User: The target is a DMP19 family protein from Paenibacillaceae.

Target sequence: MEIHQTVIRRLLPDDKELINASADEIMDHVGIKRYSEENIQLKDEEVFYKLPALLRDIVLLIDFDTELNMNGILGFLENSTGKYFNETIEVLERIGAAHDANALKDIKRILKNTI

Starting minibinder sequence: MFDDIDFGDIISNIFLPRRYILLLFRIIPAAYAAKRKNSDDPEEAIDDLFDDFEDEIEEFYDDDDDDDVDDDDVAAFVEYLKELAIEFLIELRD

Here is the predicted structure of the unmutated complex.
């Protein structure tokens, strides 16, 4: 029983549901499951770095979107999402979201010069 | 701790680009389809499934008005998605 297999089962739809699921449907499912009680600790270091890279990148992006919409940039920086600030920049660059990545880099530069 | 710093101008322009994230989620059904075919050679199984997906990725970059995107950037993005897919398929094994 490996950690990544447990997370795949908890986070993703069943194989039967995936046969005909669109990417939008999978994204909606994962977005709901990400914040279920059993998946709260996905950002703990002993869990997060054992995940497949695909799931790590997905979790980073879901948390970026959710935290910004719920609590704004200060919440993103101050809550557990801020632990992975640099990784979030990197995933935004990898998916081609250069505008968002550059915005976070500007924030990082301001924080470096002010703090 | 950050309360004294005003990021208003920067954060007003942040948009999460849903279409980019959806490309990551399209890997999941592809990996499960490859798993069902018997995953003796995960790189070959992913390469077969990516033939049509590569065309979609190239069209994705063709829709961008930014002249800074070049062939090396597209190739790097395709390789990133392939690497994610191969690793994920390996992790799905029984």
């Amino acid at each position: 029983m490996e950690i990544h297999q447990t997370v795949i089962r908890r986070l993703l739809p069943d194989d039967k549901e995936l046969i005909n699921a669109s990417a939008d449907e999978i994204m909606d499912h994962v977005g709901i499951k990400r914040y279920s009680e059993e998946n709260i600790q996905l950002k703990d270091e002993e869990v997060f770095y054992k995940l497949p890279a695909l799931l790590r990148d997905i979790v980073l992006l879901i948390d970026f979107d959710t935290e910004l919409n719920m609590n704004g940039i200060l919440g993103f920086l101050e809550n557990s999402t801020g632990k992975y600030f640099n990784e979030t920049i990197e995933v935004l660059e990898r998916i081609g979201a250069a505008h968002d990545a550059n915005a976070l880099k500007d924030i990082k530069r301001i924080l470096k010069n002010t703090i | 701790m950050f309360d004294d710093i005003d990021f208003g101008d920067i954060i007003s322009n942040i948009f999460l680009p849903r279409r980019y994230i959806l490309l990551l989620f399209r890997i999941i059904p592809a990996a499960y389809a490859a798993k069902r075919k018997n995953s003796d050679d995960p790189e070959e199984a992913i390469d077969d499934l990516f033939d049509d997906f590569e065309d979609e990725i190239e069209e994705f970059y063709d829709d961008d008005d930014d002249d800074d995107v070049d062939d090396d950037d597209v190739a790097a993005f395709v390789e990133y998605l392939k690497e994610l897919a191969i690793e994920f398929l390996i992790e799905l094994r029984d």

Model: All structures and mutation effects here are inferred from computational predictions rather than measured.

User: In the binder, Phe2 touches a target patch including Leu74 and Leu111, Leu24 meets target Leu54, Ile58 and Ile95, and Leu92 meets target Ile8. Rate Phe2→Leu, Leu24→Met and Leu92→His together: helps, hurts, or neutral?

Model: Hurts badly, in the prediction. No reliable bound arrangement emerges, so the loss cannot be traced to any one mutation. The starting design remains the parent sequence.

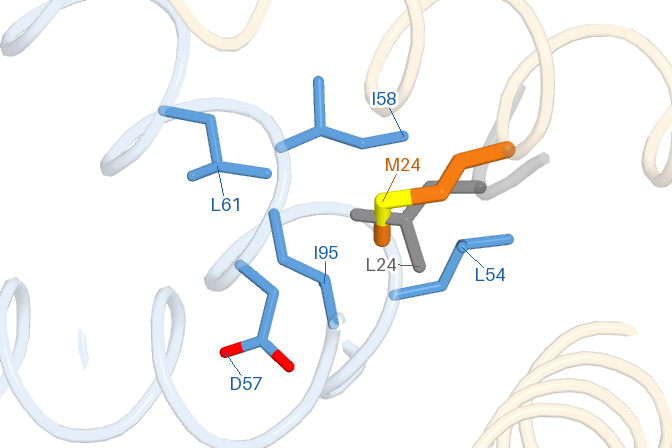
Leu24→Met near target Leu54, Ile58 and Ile95, with the old side chain gray, the new one orange and target residues blue. These views use one predicted model apiece and draw its polar contacts as dashes; some don't hold up in repeat predictions, and the text doesn't count them.

User: Phe25, in the binder's second helix, lies against target Ala23, Ile26, Met27, Val30 and Ile58. How would you characterise the impact of Phe25→Ala on the bound state?

Model: The bound state is predicted to be stabilised. Alanine reaches only target Ala23 and Ile26, but binder Ile21 now meets target Ile62, and binder Leu23 meets target Ile95. Removing the ring probably lets the helix settle more comfortably. This candidate becomes the parent sequence.

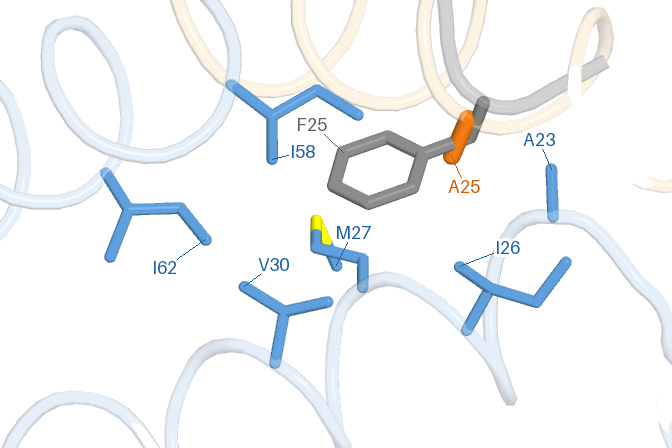
Phe25→Ala beside target Ala23, Ile26, Met27 and Ile58.

User: Binder Ile11 touches target Ile73, Pro17 touches target Phe64 and Asp65, and Phe88 covers target Leu12, Pro52, Leu54 and Leu55. Is binding diminished with Ile11→Gln, Pro17→Asn and Phe88→Ser?

Model: Yes, predicted binding is diminished. Gln11 keeps its partner, Asn17 only grazes target Asp100, and Ser88 hydrogen-bonds to the target backbone at Ala53 and Leu54. Those bonds may be poor compensation for lost nonpolar contact, though no mutation is isolated.

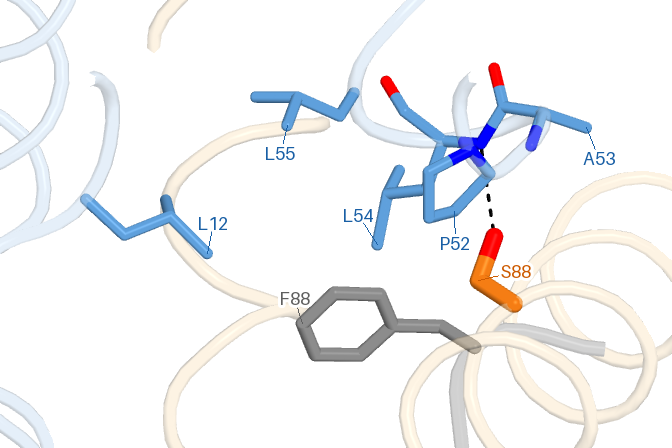
Phe88→Ser beside target Leu12, Pro52, Ala53, Leu54 and Leu55.

User: Binder Arg18 forms a salt bridge with target Asp24 and leans on target Met27. How does Arg18→Met affect the thermodynamic favourability of binding?

Model: It is predicted to be essentially unaffected. Methionine keeps the contact with target Met27, suggesting that the salt bridge adds little. The parent sequence keeps Arg18.

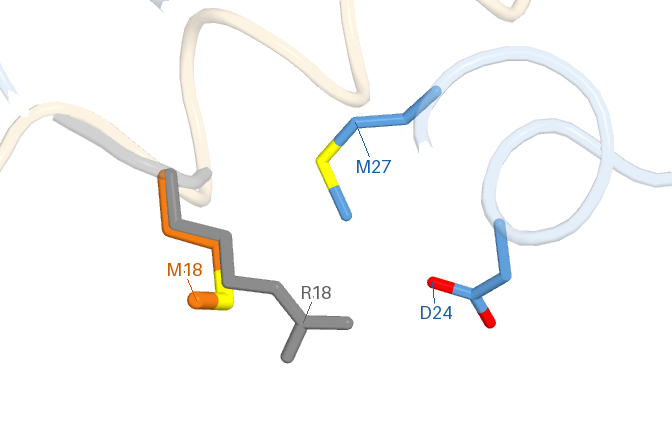
Arg18→Met beside target Asp24 and Met27.

User: Binder Phe7 rests on target Ile73, Leu74, Ile107, Ile110 and Leu111, Phe15 on target His99, and Phe88 on the patch around target Leu54. How do Phe7→Val, Phe15→Tyr and Phe88→His look for binding?

Model: Poor; modelled binding deteriorates. Val7 has no lasting target contact, His88 retains only target Leu54, and Tyr15 makes a backbone hydrogen bond to target Asp100. Uncovering the hydrophobic patches is a plausible cause.

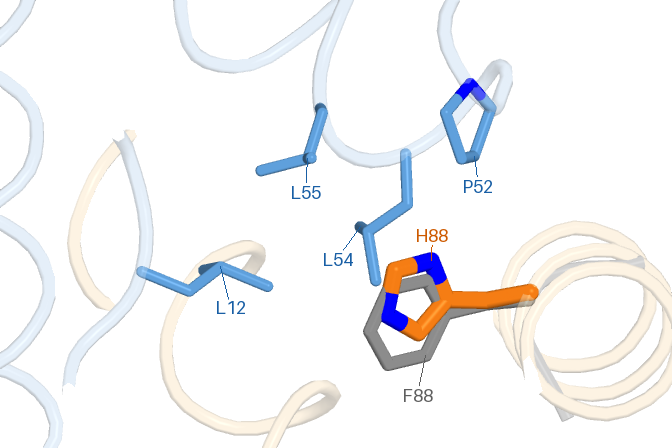
Phe88→His beside target Leu12, Pro52, Leu54 and Leu55.

User: Rate Phe15→Tyr alone, in the binder loop touching target His99: helps, hurts, or neutral?

Model: Neutral, as predicted, so it is not adopted. Tyrosine keeps target His99 and adds the backbone bond to target Asp100. The previous candidate's loss therefore more likely involves binder position 7, position 88 or both.

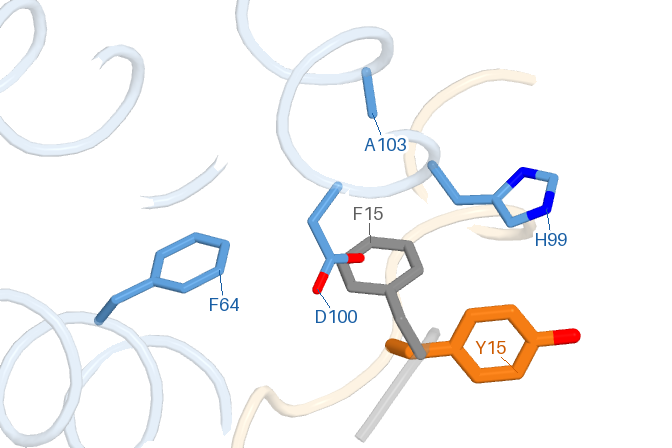
Phe15→Tyr near target His99 and Asp100.

User: Binder Phe15 touches target His99, Leu24 meets target Leu54, Asp57, Ile58 and Ile95, and Leu84 meets target Ala53 and Leu54. What do Phe15→Lys, Leu24→Ile and Leu84→Ile do to the bound state?

Model: The modelled bound state is about as stable, and the parent sequence stays. Lys15 makes the same contacts as tyrosine, and the isoleucines keep their hydrophobic partners, probably because they resemble leucine in size and chemistry.

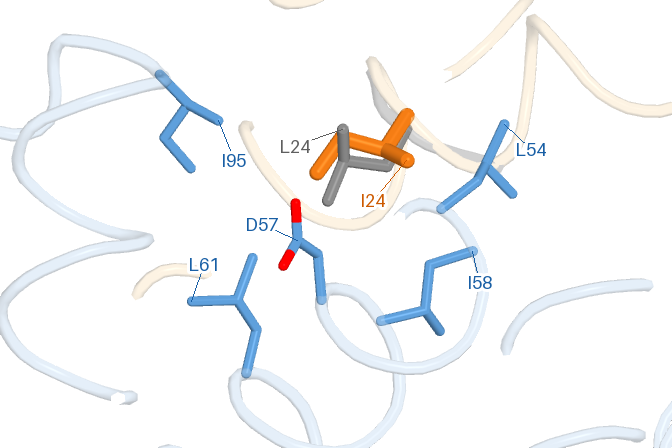
Leu24→Ile among target Leu54, Asp57, Ile58 and Ile95.

User: Binder Arg26 only brushes target Ala23. Is binding diminished in the Arg26→Met variant?

Model: Yes, it is predicted to weaken. Methionine brushes the same residue, so direct contact does not explain the result. Elsewhere, binder Leu23 loses target Ile95 and binder Phe77 loses target Gly96, hinting at an indirect effect on the fit.

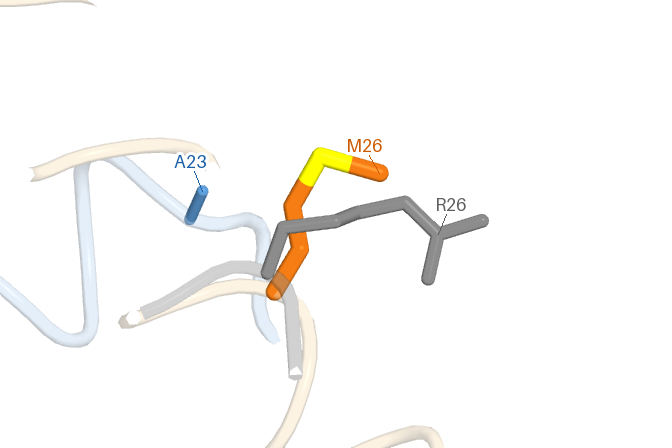
Arg26→Met near target Ala23.

User: Binder Tyr20 lies over target Ile95, Gly96 and Ala97. How is the favourability of binding affected by Tyr20→Arg?

Model: The computed favourability hardly moves, and Tyr20 stays. Arginine hydrogen-bonds to the target backbone at Ile95 and Gly96, which may offset losing the ring's contacts.

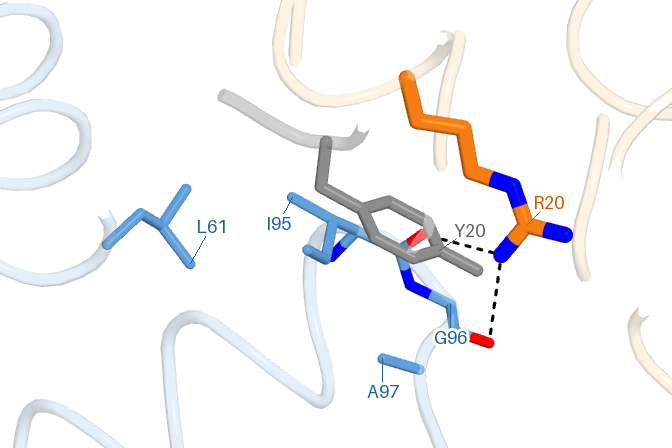
Tyr20→Arg beside target Ile95, Gly96 and Ala97.

User: Glu83, in the binder's fourth helix, forms a salt bridge with target Arg94. How does Glu83→Asn look for binding?

Model: Unremarkable, with predicted binding unchanged and the parent sequence retained. Asparagine makes no persistent target contact, so this charge pair seems dispensable, perhaps because water solvates the separated groups well.

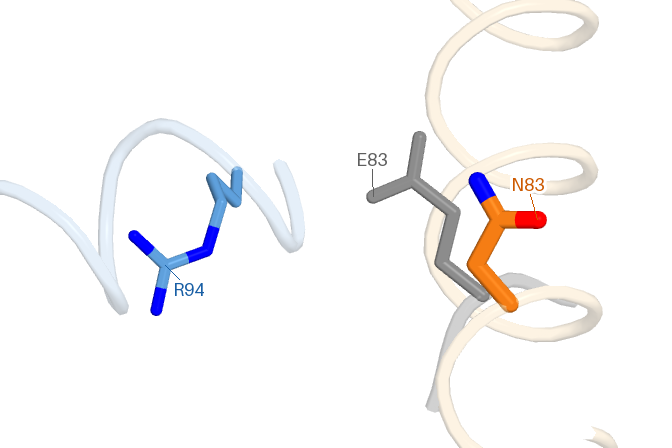
Glu83→Asn near target Arg94.

User: Binder Phe7 spans target Ile73, Leu74, Ile107, Ile110 and Leu111. Rate Phe7→Leu: helps, hurts, or neutral?

Model: Neutral in the prediction, and not carried forward. Leucine still reaches target Ile107 and Ile110, whereas valine in the earlier combination held nothing. A sufficiently long hydrophobic side chain may be all this site needs.

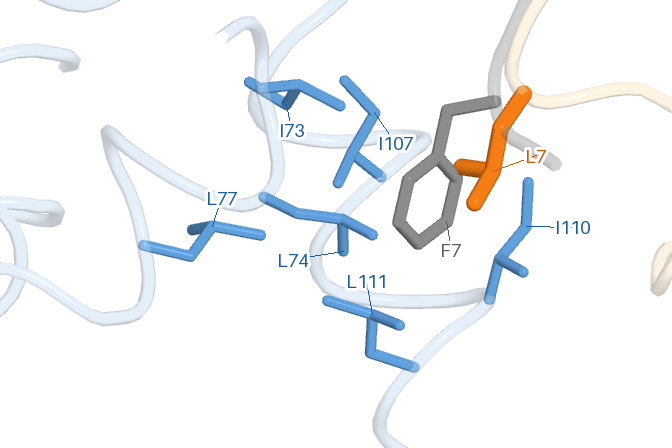
Phe7→Leu near target Ile73, Leu74, Ile107, Ile110 and Leu111.

User: Binder Arg36 rests against target Ile19. How would you characterise the impact of Arg36→Lys?

Model: The bound state is expected to be unaltered, so Arg36 stays. Lysine keeps the contact, presumably because it also has a long aliphatic stem.

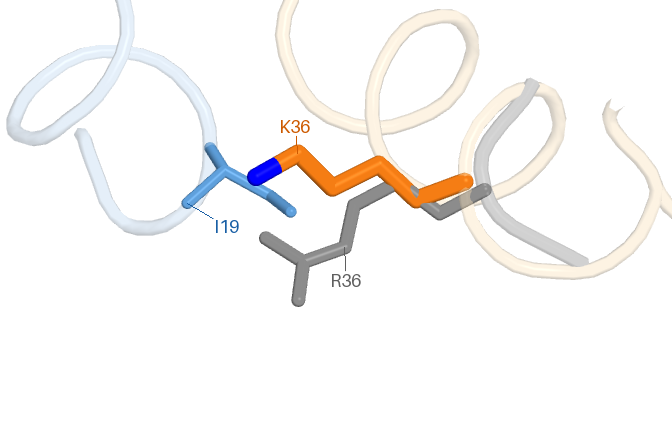
Arg36→Lys beside target Ile19.

User: Binder Leu22 touches target Ala23, Asp24 and Met27, Leu23 touches target Ile95, and Ile27 touches target Leu54. Is binding diminished with Leu22→Tyr, Leu23→Trp and Ile27→Tyr?

Model: Yes, predicted binding is greatly diminished, and the binder finds no dependable placement. The added aromatic bulk may overcrowd the second helix, though the individual effects cannot be separated.

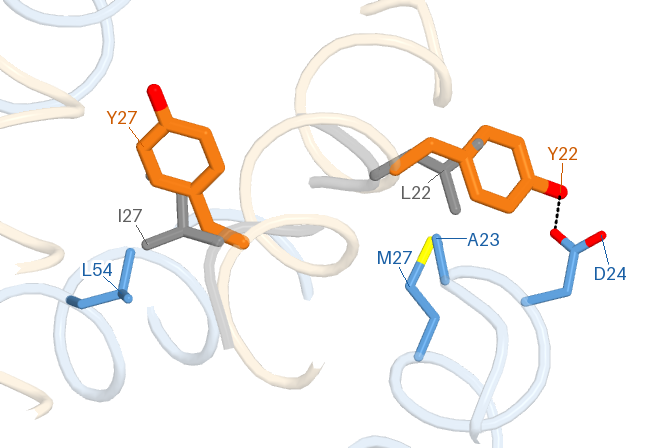
Leu22→Tyr and Ile27→Tyr near target Ala23, Asp24, Met27 and Leu54.

User: Binder Glu87 touches target Pro52 and hydrogen-bonds to the backbone of target Ala53. How does Glu87→Asp affect the favourability of binding?

Model: It is computed to stay about level, leaving the parent sequence in place. The shorter aspartate loses target Pro52 but keeps the hydrogen bond, which appears sufficient.

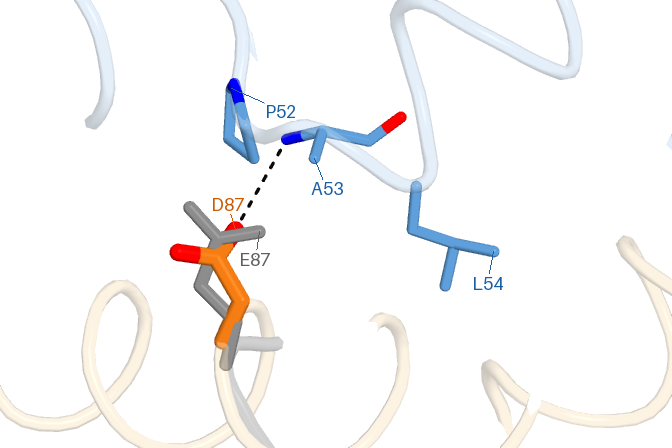
Glu87→Asp beside target Pro52 and Ala53.

User: Binder Leu22 meets target Ala23, Asp24 and Met27, Ala25 meets target Ala23 and Ile26, and Asp68 has no regular target partner. How do Leu22→Thr, Ala25→Trp and Asp68→Phe look?

Model: Very poor; modelled binding deteriorates sharply. Thr22 keeps only target Ala23, Phe68 reaches target Gly96, and Trp25 extends to target Val30, Ile58 and Ile62. Meanwhile binder Ile21 loses target Ile62. Tryptophan may wedge the helix out of place, consistent with alanine outdoing phenylalanine here, but the other mutations could contribute.

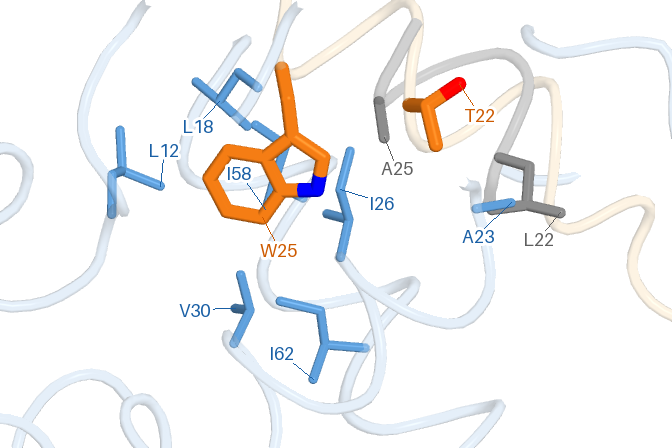
Ala25→Trp and Leu22→Thr near target Ala23, Ile26, Val30, Ile58 and Ile62.

User: Binder Phe15 touches target His99, Tyr20 covers target Ile95, Gly96 and Ala97, and Asp94 has no stable target contact. Rate Phe15→Val, Tyr20→Phe and Asp94→Gln: helps, hurts, or neutral?

Model: Helps, according to the prediction, and this becomes the parent sequence. Val15 makes the backbone bond to target Asp100, Phe20 keeps tyrosine's partners, and Gln94 grazes target Gln5. Binder Glu91 also gains target Ile8. Neutral candidates show that backbone bond too, so the contacts offer no clear explanation, and the credit belongs to the combination.

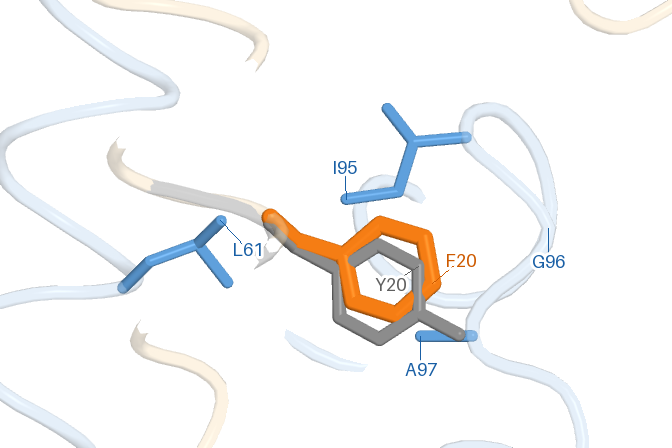
Tyr20→Phe beside target Ile95, Gly96 and Ala97.

User: Binder Phe20 covers target Ile95, Gly96 and Ala97, while Arg26 and Gln94 skim target Ala23 and Gln5, respectively. What do Phe20→Met, Arg26→Met and Gln94→Asn do to the bound state?

Model: It is predicted to be strongly destabilised. Met20 holds only target Ile95, while Met26 and Asn94 remain marginal contacts. Arg26→Met is already unfavourable alone, and methionine at 20 may add to that by supplying neither a ring's coverage nor arginine's hydrogen bonds.

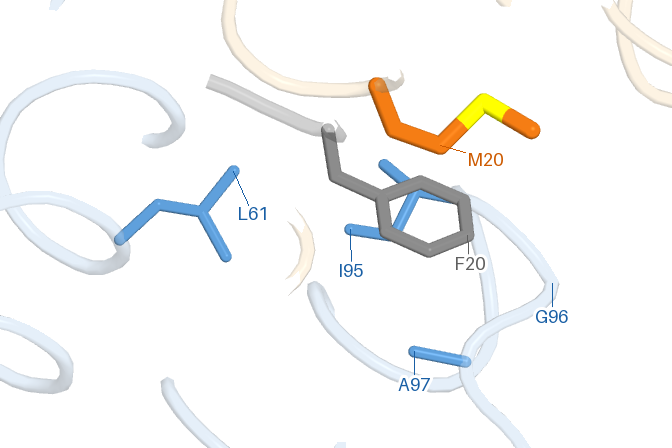
Phe20→Met beside target Ile95, Gly96 and Ala97.

User: Binder Met1 and Ser12 have no consistent target partners, while Leu22 meets target Ala23, Asp24 and Met27. Is binding diminished with Met1→Asp, Ser12→Glu and Leu22→Ser?

Model: No, predicted binding is undiminished, though no better, so the parent sequence stays. The new acidic residues do not engage the target. Ser22 hydrogen-bonds to target Asp24, suggesting that this position can accept a small polar group.

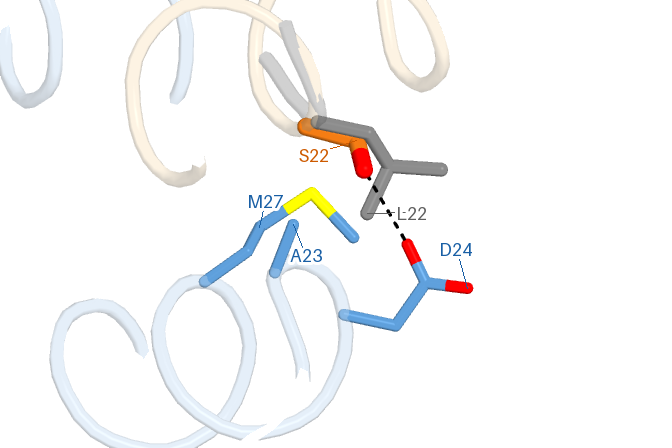
Leu22→Ser beside target Ala23, Asp24 and Met27.

User: Binder Ile28 touches target Leu12, Leu18, Ile26 and Leu54, Pro29 touches target Ile26, and Ala33 has no firm target contact. How do Ile28→Val, Pro29→Lys and Ala33→Lys affect the favourability of binding?

Model: It is predicted to be much the same, and they are not adopted. Val28 loses only target Ile26, while Lys29 keeps that residue and hydrogen-bonds to the backbone of target Ala21. Lys33 stays unengaged, and binder Lys35 gains a salt bridge with target Asp15. Small gains and losses may cancel.

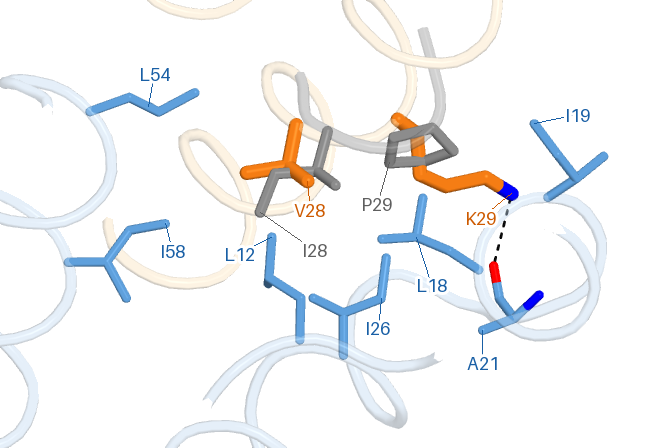
Ile28→Val and Pro29→Lys near target Leu12, Leu18, Ala21, Ile26 and Leu54.

User: Which design is best overall?

Model: The one carrying Phe25→Ala, Phe15→Val, Tyr20→Phe and Asp94→Gln. It is predicted to bind far better than the start, with a confidently modelled interface.

Final sequence: MFDDIDFGDIISNIVLPRRFILLLARIIPAAYAAKRKNSDDPEEAIDDLFDDFEDEIEEFYDDDDDDDVDDDDVAAFVEYLKELAIEFLIELRQ

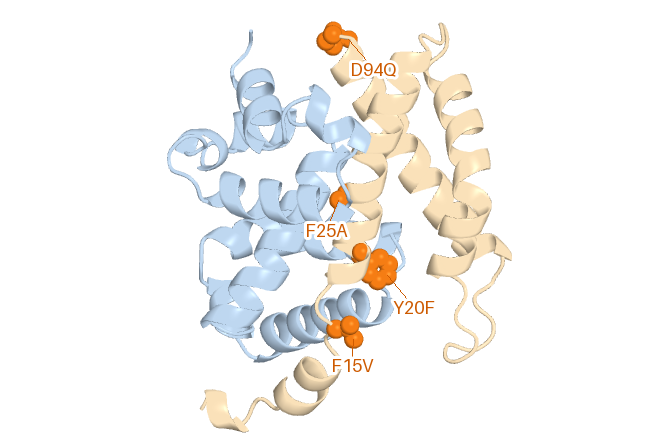
The whole final complex, with the target pale blue, the binder pale orange and side chains that differ from the start as orange spheres.

User: What does this target want from a binder?

Model: The predictions favour a broad hydrophobic interface without overcrowding. In the binder's second helix, aliphatic residues at 21, 24, 27 and 28 cover the target surface around Met27, Leu54 and Ile58, while small alanine at 25 faces target Ala23 and Ile26. On either side, they favour phenylalanine or leucine at binder position 7 against target Ile107 and Ile110, and phenylalanine at 88 against target Leu12, Pro52, Leu54 and Leu55. At binder position 20, a ring or a hydrogen-bonding arginine suits target Ile95 and Gly96.

Binder position 15 accepts varied side chains, and the salt bridges from binder Arg18 and Glu83 each appear optional. The predictions argue against methionine in place of binder Arg26 and against a large ring at 25. With less certainty, since the evidence comes from combined mutations, they also disfavour crowding the second helix with aromatics, shortening position 7 to valine, and putting polar residues at 88.